Designing a minibinder against a Nif11 domain protein

The binder covers a mostly helical surface on a Nif11 domain-containing protein from Synechococcales. One part is a greasy strip of leucine, alanine and aromatic side chains, while the neighbouring part mixes tyrosines with charged residues. All structures and binding effects here are inferred by computation, not observed in experiments.

Target sequence: MASDQFYLFAALASFSTEIQEKLRRVQTPEAILEIAAQHGYEITLEQLSYYADRLNGEHWIWVNKGEAWRKRFFAKERQLDLQSA

Starting binder, 94 residues: SDLEGLDEAVLEIIEEVVEAAKKGKKFKISKKNIKVIMKLSKKNKKALKKFAIRQLKALDEYAEENGYEEAKGNLYYSNMKNFTLAALYVLQAQ

In silico complex, binder last:
Amino acid sequence: MASDQFYLFAALASFSTEIQEKLRRVQTPEAILEIAAQHGYEITLEQLSYYADRLNGEHWIWVNKGEAWRKRFFAKERQLDLQSA
Amino acid sequence: SDLEGLDEAVLEIIEEVVEAAKKGKKFKISKKNIKVIMKLSKKNKKALKKFAIRQLKALDEYAEENGYEEAKGNLYYSNMKNFTLAALYVLQAQ
């Protein structure tokens, strides 16, 4: 997964009303990865978490909710690693 | 940050981006700017795409070093980020 994919998706998210409306409705960081994948972009949870404080458009669910809320949003999704075996 | 290989018409847009920042003004991509990007040759579109991604990485490094709230208030940062994201969007709409 290349960082180029992240910037290409970020550009779409900055200007596409379709993608922005989808982004306003997400409940998990994985849903954002899924929106990106639907549009042909592979991004990772690590990339998204790393750049999130610099993604400040109103369509990002964490904007205006504070840093603590954003960190909790990204911390939720580790159950898949515990399901094996 | 590396302007090598960019079409002269794109360099003129970058001058607009920088000049707006020097005058304390936000840059917003115009219809004229969009037409310039859309009419670039395939080679020059590729060069602009490479420039925009490289520039966004450099802007992110600047924001990481200085903090995003400080960087956001820097018009050079904000104007260039807006231009590079808009350029990538226009190039993808092709």

At the start, the binder's fifth helix lies along target Leu8, Ala11, Leu12 and Phe15. Its third helix meets target Asp4, Tyr7, Tyr50 and Tyr51, and its fourth reaches the area around target Arg54. Each round edits the running best, initially this starting binder.

1. Lys57Phe, Glu64Leu and Tyr89His together are predicted to be very damaging, and the variant has no reliable pose. The edits remove the groups that form a salt bridge with target Asp4 and a hydrogen bond to target Tyr50, and shrink a ring lying on the greasy strip. Any of these could matter.

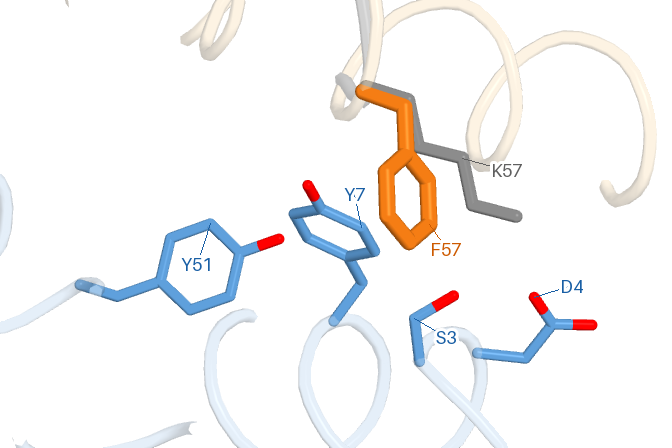
Lys57Phe overlaid on the earlier pose, with the old side chain gray, the new one orange, and target residues including Asp4 and Tyr7 blue. These views use one predicted model apiece and draw its polar contacts as dashes; the description keeps to bonds found in a majority of the models.

2. Gln92Leu lowers predicted affinity. This fifth-helix glutamine rests against target Leu8 and hydrogen-bonds to its backbone and to target Tyr41. Leucine keeps the Leu8 packing and adds target Leu12, but apparently fits too poorly to repay the lost bonds.

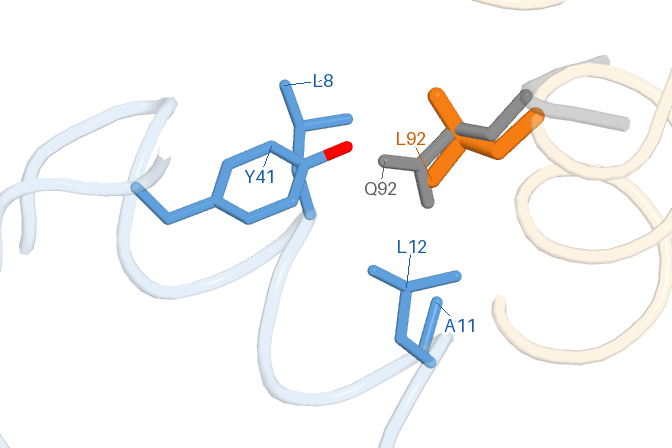
Gln92Leu beside target Leu8, Ala11, Leu12 and Tyr41.

3. With Leu56Tyr, Ala86Met and Leu88Ile, the design ranks far lower. The original residues cover target Tyr7, Leu8, Ala11 and Phe15 between them. Larger or differently branched side chains may crowd this surface, but there is no dependable model of the complex to check.

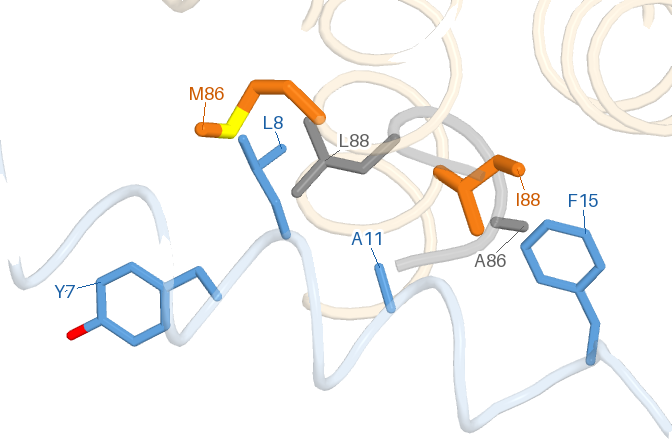
Leu88Ile and Ala86Met with target Tyr7, Leu8, Ala11 and Phe15.

4. Tyr68Gln, Leu85Thr and Gln92Ser send predicted affinity sharply down, leaving the binder's placement uncertain. All three shrink contact residues: Tyr68 lies against target Asp53, Arg54 and Asn56, Leu85 against Ala10 and Ala11, and Gln92 against Leu8. Their effects cannot be separated here.

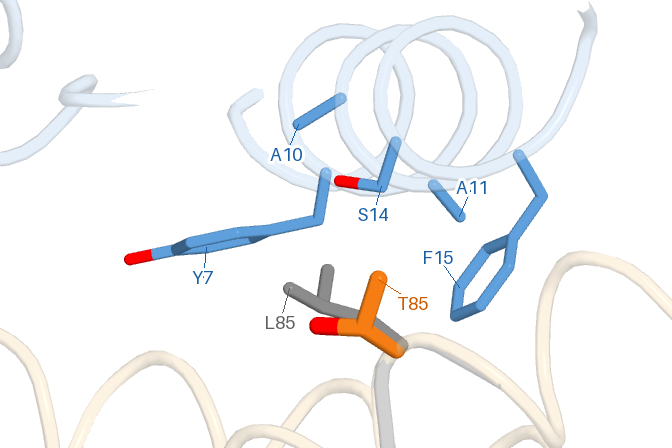
Leu85Thr overlaid on the earlier pose near target Ala10 and Ala11.

5. Tyr68Asp is predicted to be tolerated, ranking about level, and is not kept. The fourth-helix tyrosine's packing and its hydrogen bond to target Asn56 give way to a salt bridge with target Arg54. The new acid also sits near the like-charged target Asp53, and binder Leu88 loses touch with target Ala11, so gains and losses may cancel.

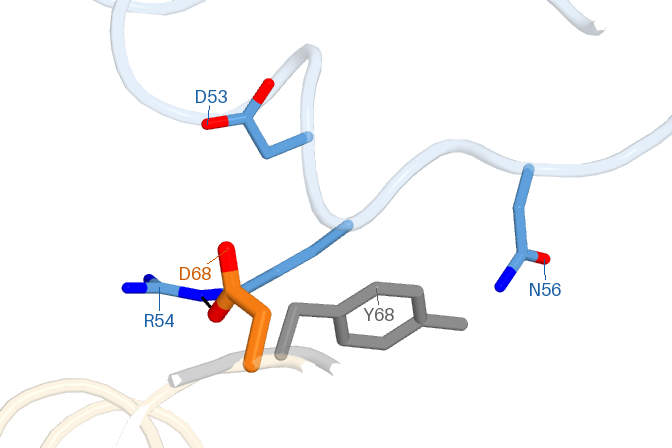
Tyr68Asp with target Asp53, Arg54 and Asn56.

6. Glu64Tyr, Tyr68Lys and Tyr89Trp rank far lower as a set, with no convincing bound arrangement. Losing an acid and adding a lysine makes the binder more positive near target Arg54, while tryptophan needs extra room by target Leu12 and Phe15. Either is a plausible cost.

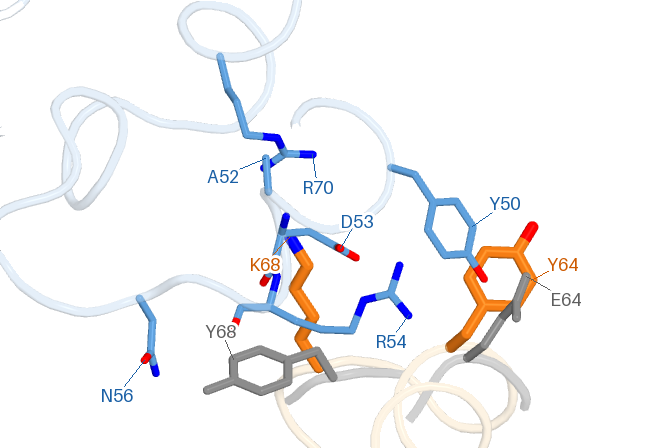
Tyr68Lys and Glu64Tyr overlaid on the earlier pose near target Tyr50, Asp53 and Arg54.

7. Ile53Val, Glu64Asp and Ala86Ser are predicted to be advantageous, and all three enter the running best. Val53 still touches target Asp4, and Ser86 still touches target Phe15. Asp64 keeps the packing and hydrogen bond with target Tyr50 and adds a salt bridge to target Arg54. The shorter acid may place its charge better, although no edit is tested alone.

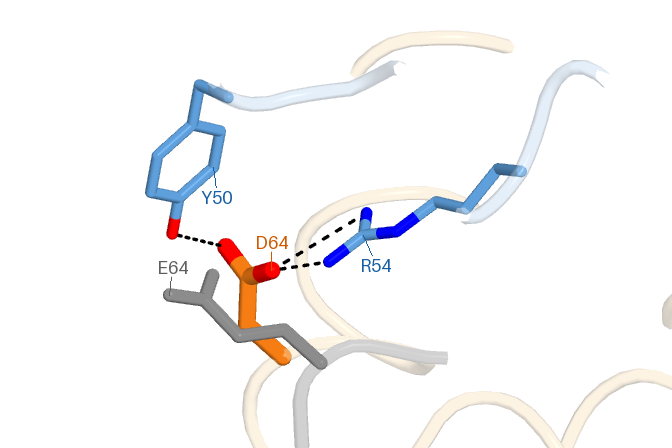
Glu64Asp with target Tyr50 and Arg54.

8. After Ser86Ala, Tyr89Leu and Gln92Glu, predicted affinity falls steeply and no trustworthy pose emerges. Alanine merely restores the starting residue, so suspicion falls on the others. Leucine removes the ring that now meets target Leu12, Phe15 and Ser16, and glutamate lacks the amide that can donate a hydrogen bond to the target's Leu8 backbone.

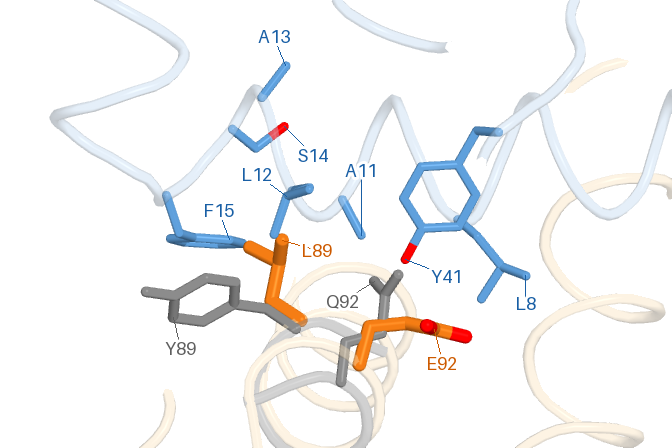
Tyr89Leu and Gln92Glu overlaid on the earlier pose near target Leu8, Leu12, Phe15 and Tyr41.

9. Asp60Gln alone is predicted to be very damaging. In the running best, this third-helix aspartate lies against target Tyr7 and Tyr51, hydrogen-bonds to Tyr7, and holds target Arg54 through a salt bridge and a backbone hydrogen bond. The variant cannot be placed reliably, perhaps because glutamine changes both charge and reach.

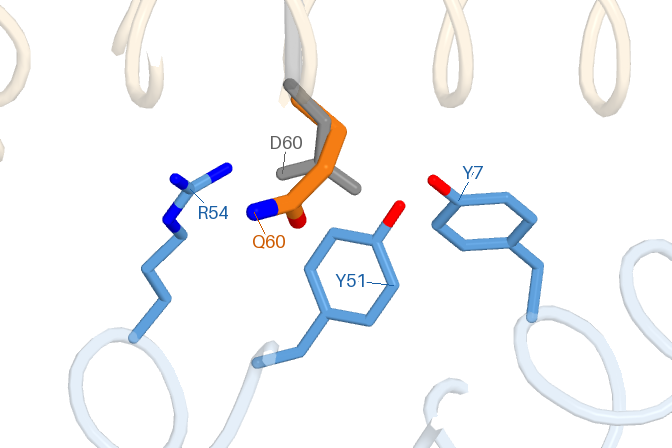
Asp60Gln overlaid on the earlier pose near target Tyr7, Tyr51 and Arg54.

10. Combining Lys49Glu, Asp64Tyr and Ser86Met puts the design far lower in rank. Glu49 only grazes target Leu8, where lysine made fuller contact, while Met86 stays on target Phe15. Tyr64 leans on target Tyr50 without the hydrogen bond, and neither it nor binder Asp60 forms a salt bridge with target Arg54. That weakened polar network is a likely cause.

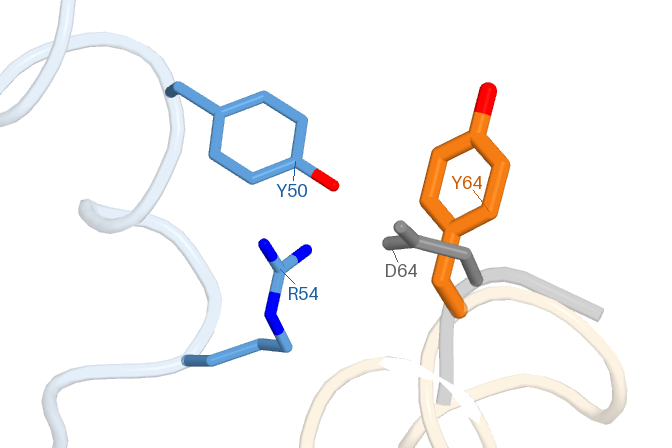
Asp64Tyr with target Tyr50 and Arg54.

11. Tyr89Asn makes predicted affinity fall sharply, with no well-defined complex. A small polar amide probably cannot cover target Leu12, Phe15 and Ser16 as the broad tyrosine ring does.

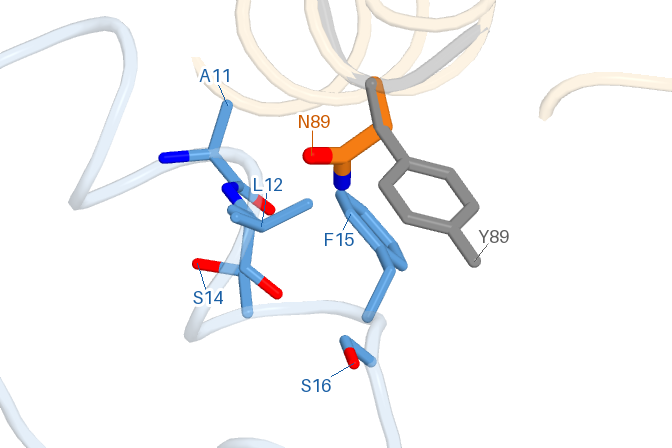
Tyr89Asn overlaid on the earlier pose near target Leu12, Phe15 and Ser16.

12. Tyr89His ranks far lower and leaves the pose unresolved. Histidine offers the same target patch an aromatic ring, but a smaller and more polar one, which suggests that aromatic character alone is insufficient.

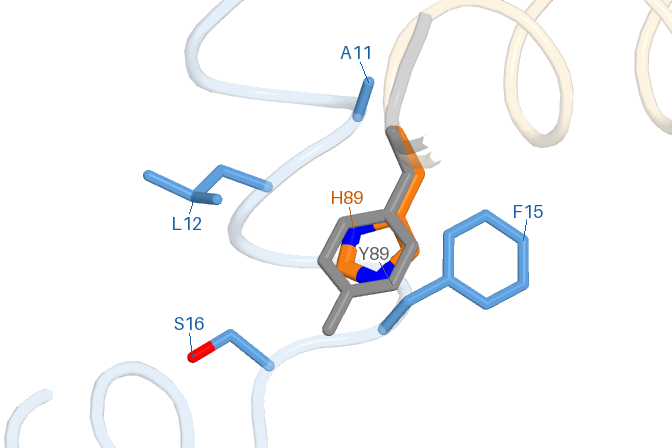
Tyr89His overlaid on the earlier pose near target Ala11, Leu12, Phe15 and Ser16.

13. Val53Ile, Asp64Glu and Met80Leu are together predicted to be very damaging. Ile53 stays on target Asp4, and Glu64 keeps target Tyr50 but loses the Arg54 salt bridge. Elsewhere, binder Asp60 loses its backbone bond to Arg54 and Leu88 leaves target Tyr7, though Leu85 gains target Phe15. This fits a preference for aspartate at 64. Position 80 has no steady target contact with either residue, but could contribute indirectly.

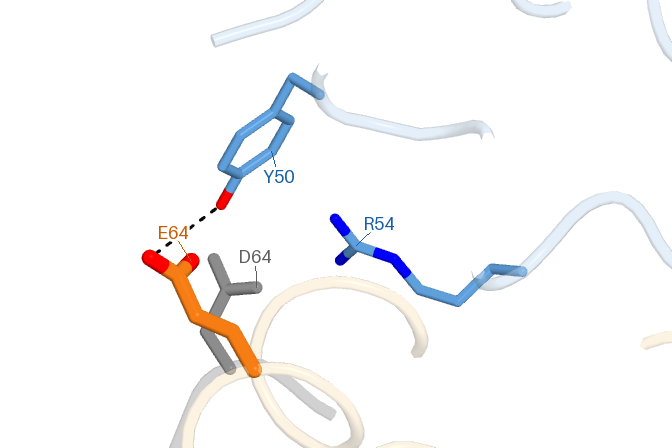
Asp64Glu with target Tyr50 and Arg54.

14. With Gln92Tyr, predicted affinity drops a long way. The glutamine's place beside target Leu8 and Tyr41 may be too tight for a rigid ring, though the modelled complex is too uncertain to show this.

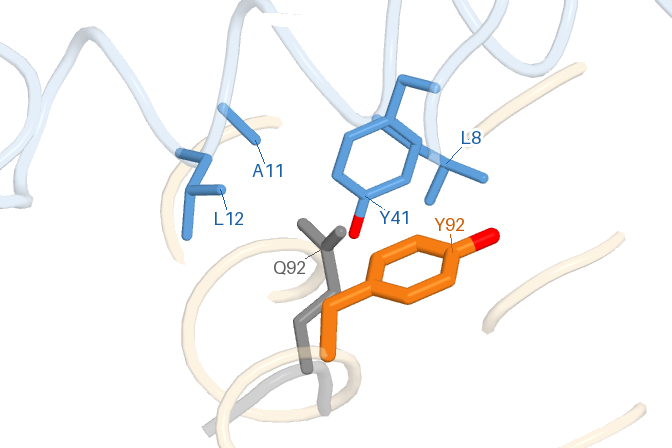
Gln92Tyr overlaid on the earlier pose near target Leu8, Leu12 and Tyr41.

15. Ser30Gly is predicted to be tolerated, with essentially no change in rank, and is not carried forward. Neither residue makes lasting contact with the target from this binder loop, which is consistent with a neutral result.

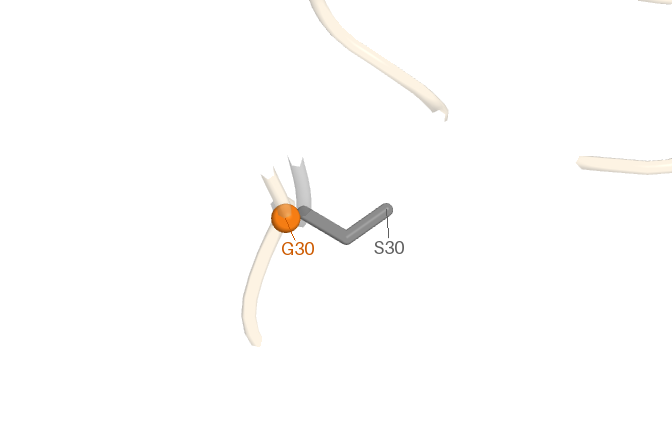
Ser30Gly, with no target residue close enough to draw.

16. Leu56Ala, Lys81Arg and Leu85Gln rank far lower, without a credible pose. Alanine trims the side chain touching target Tyr7, and glutamine puts a polar group where leucine meets target Ala11. Lys81 only brushes target Arg54 in the running best, so lost hydrophobic packing seems the likelier explanation.

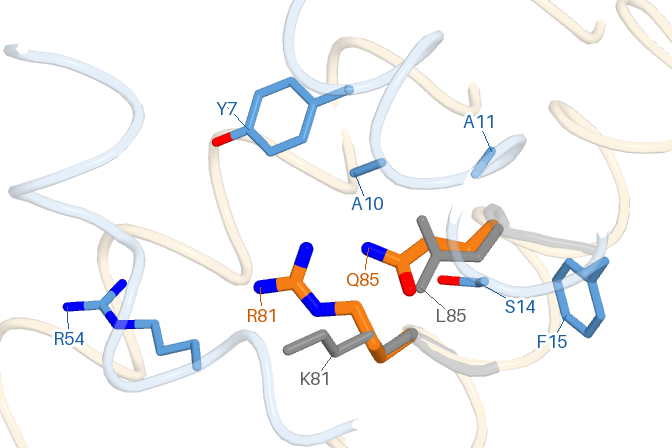
Leu85Gln and Lys81Arg overlaid on the earlier pose near target Ala10, Ala11 and Arg54.

17. Asp60Glu, Lys81Arg and Leu85Phe bring a large fall in predicted affinity. Glu60 keeps target Tyr51 and Arg54 but loses both packing and hydrogen bonding with target Tyr7. Phe85 only skims target Ala10, Ala11, Ser14 and Phe15. A hydrogen bond from Arg81 to the target's Arg54 backbone and new packing of binder Gln92 against target Tyr41 apparently do not compensate.

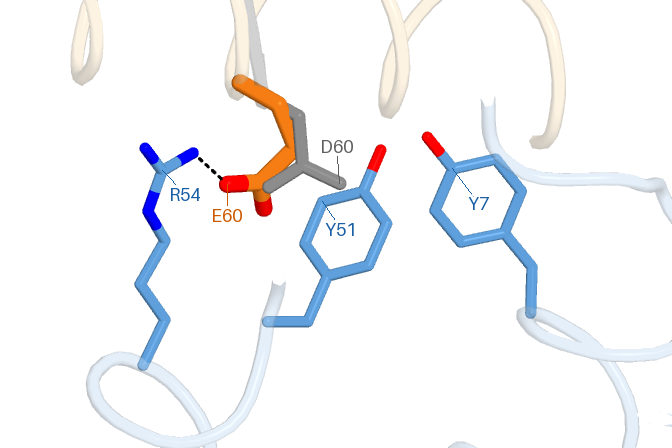
Asp60Glu with target Tyr7, Tyr51 and Arg54.

18. Gln92Ile raises predicted affinity and joins the running best. Isoleucine gives up the hydrogen bonds to target Tyr41 and the Leu8 backbone and nestles against Leu8 and Leu12, while binder Leu88 loses target Tyr7. Leucine reaches the same partners in round 2 yet ranks lower, so the contacts do not explain the difference. Isoleucine's branching near the backbone may fit better, or the edits from round 7 may alter the setting.

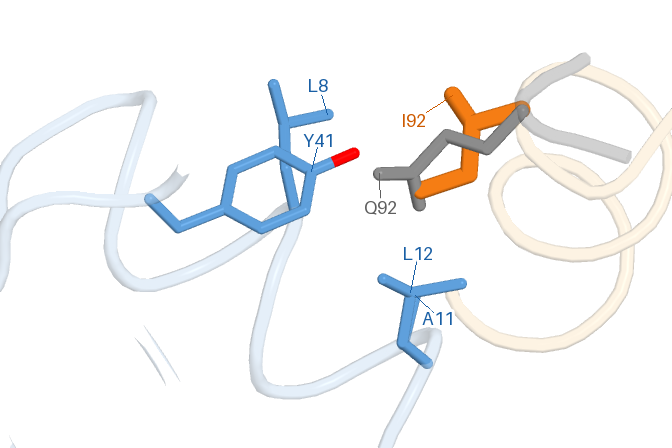
Gln92Ile beside target Leu8, Ala11, Leu12 and Tyr41.

19. Tyr89Phe is predicted to be very damaging. Without its hydroxyl, the ring keeps target Leu12 and Phe15 but trades Ser16 for Ala11. The binder shifts, and its Asp64 no longer packs against target Tyr50. The hydroxyl may help seat the ring, although no hydrogen bond to the target appears to account for this.

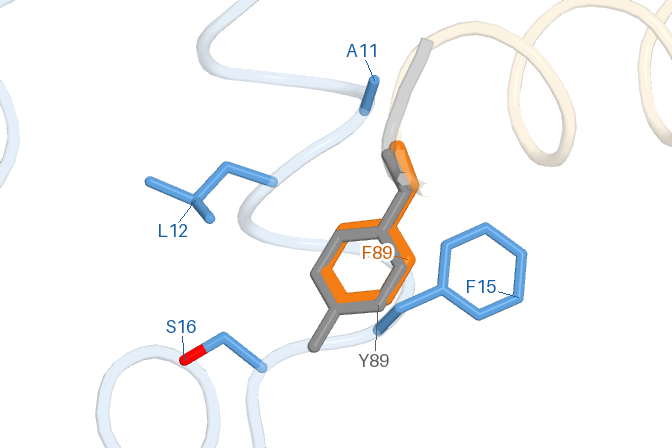
Tyr89Phe with target Ala11, Leu12, Phe15 and Ser16.

The best design overall comes from round 18 and carries Ile53Val, Glu64Asp, Ala86Ser and Gln92Ile. It ranks higher than the start, and its interface is predicted with confidence.

Final sequence: SDLEGLDEAVLEIIEEVVEAAKKGKKFKISKKNIKVIMKLSKKNKKALKKFAVRQLKALDEYADENGYEEAKGNLYYSNMKNFTLSALYVLIAQ

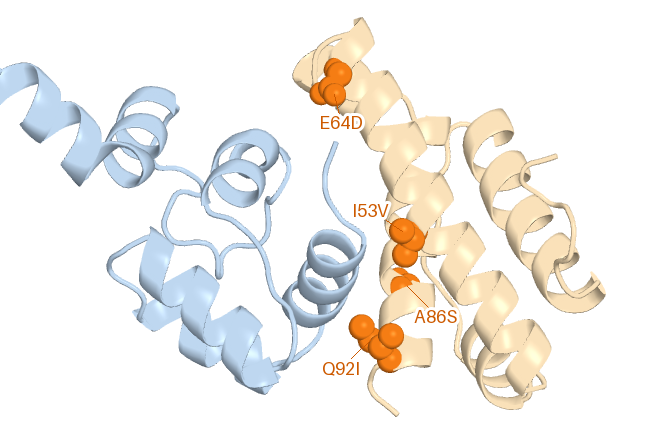
The final complex, with the target pale blue, the binder pale orange, and side chains that differ from the start as orange spheres.

On the polar side of this target, the predictions favor short acids at binder positions 60 and 64. Both aspartates pair with target Arg54, while hydrogen-bonding to target Tyr7 and Tyr50 respectively. Every replacement of either aspartate ranks far lower, although only Asp60Gln is tested alone. Binder Lys57 supplies the opposite charge for target Asp4.

Along the greasy strip, the predictions favor tyrosine at binder position 89, over target Leu12, Phe15 and Ser16, and isoleucine at 92, against target Leu8 and Leu12. Leucines at 56, 85 and 88, valine at 53 and a small residue at 86 complete the packing, on the weaker evidence of combined edits. Binder positions 30 and 68 each tolerate a substitution.

The changes to avoid, by these predictions, are lengthening or neutralizing the two aspartates, putting tyrosine at 92, and replacing Tyr89, even with phenylalanine. Similar side chains should not be assumed interchangeable on this surface, as leucine and isoleucine at 92 also suggest.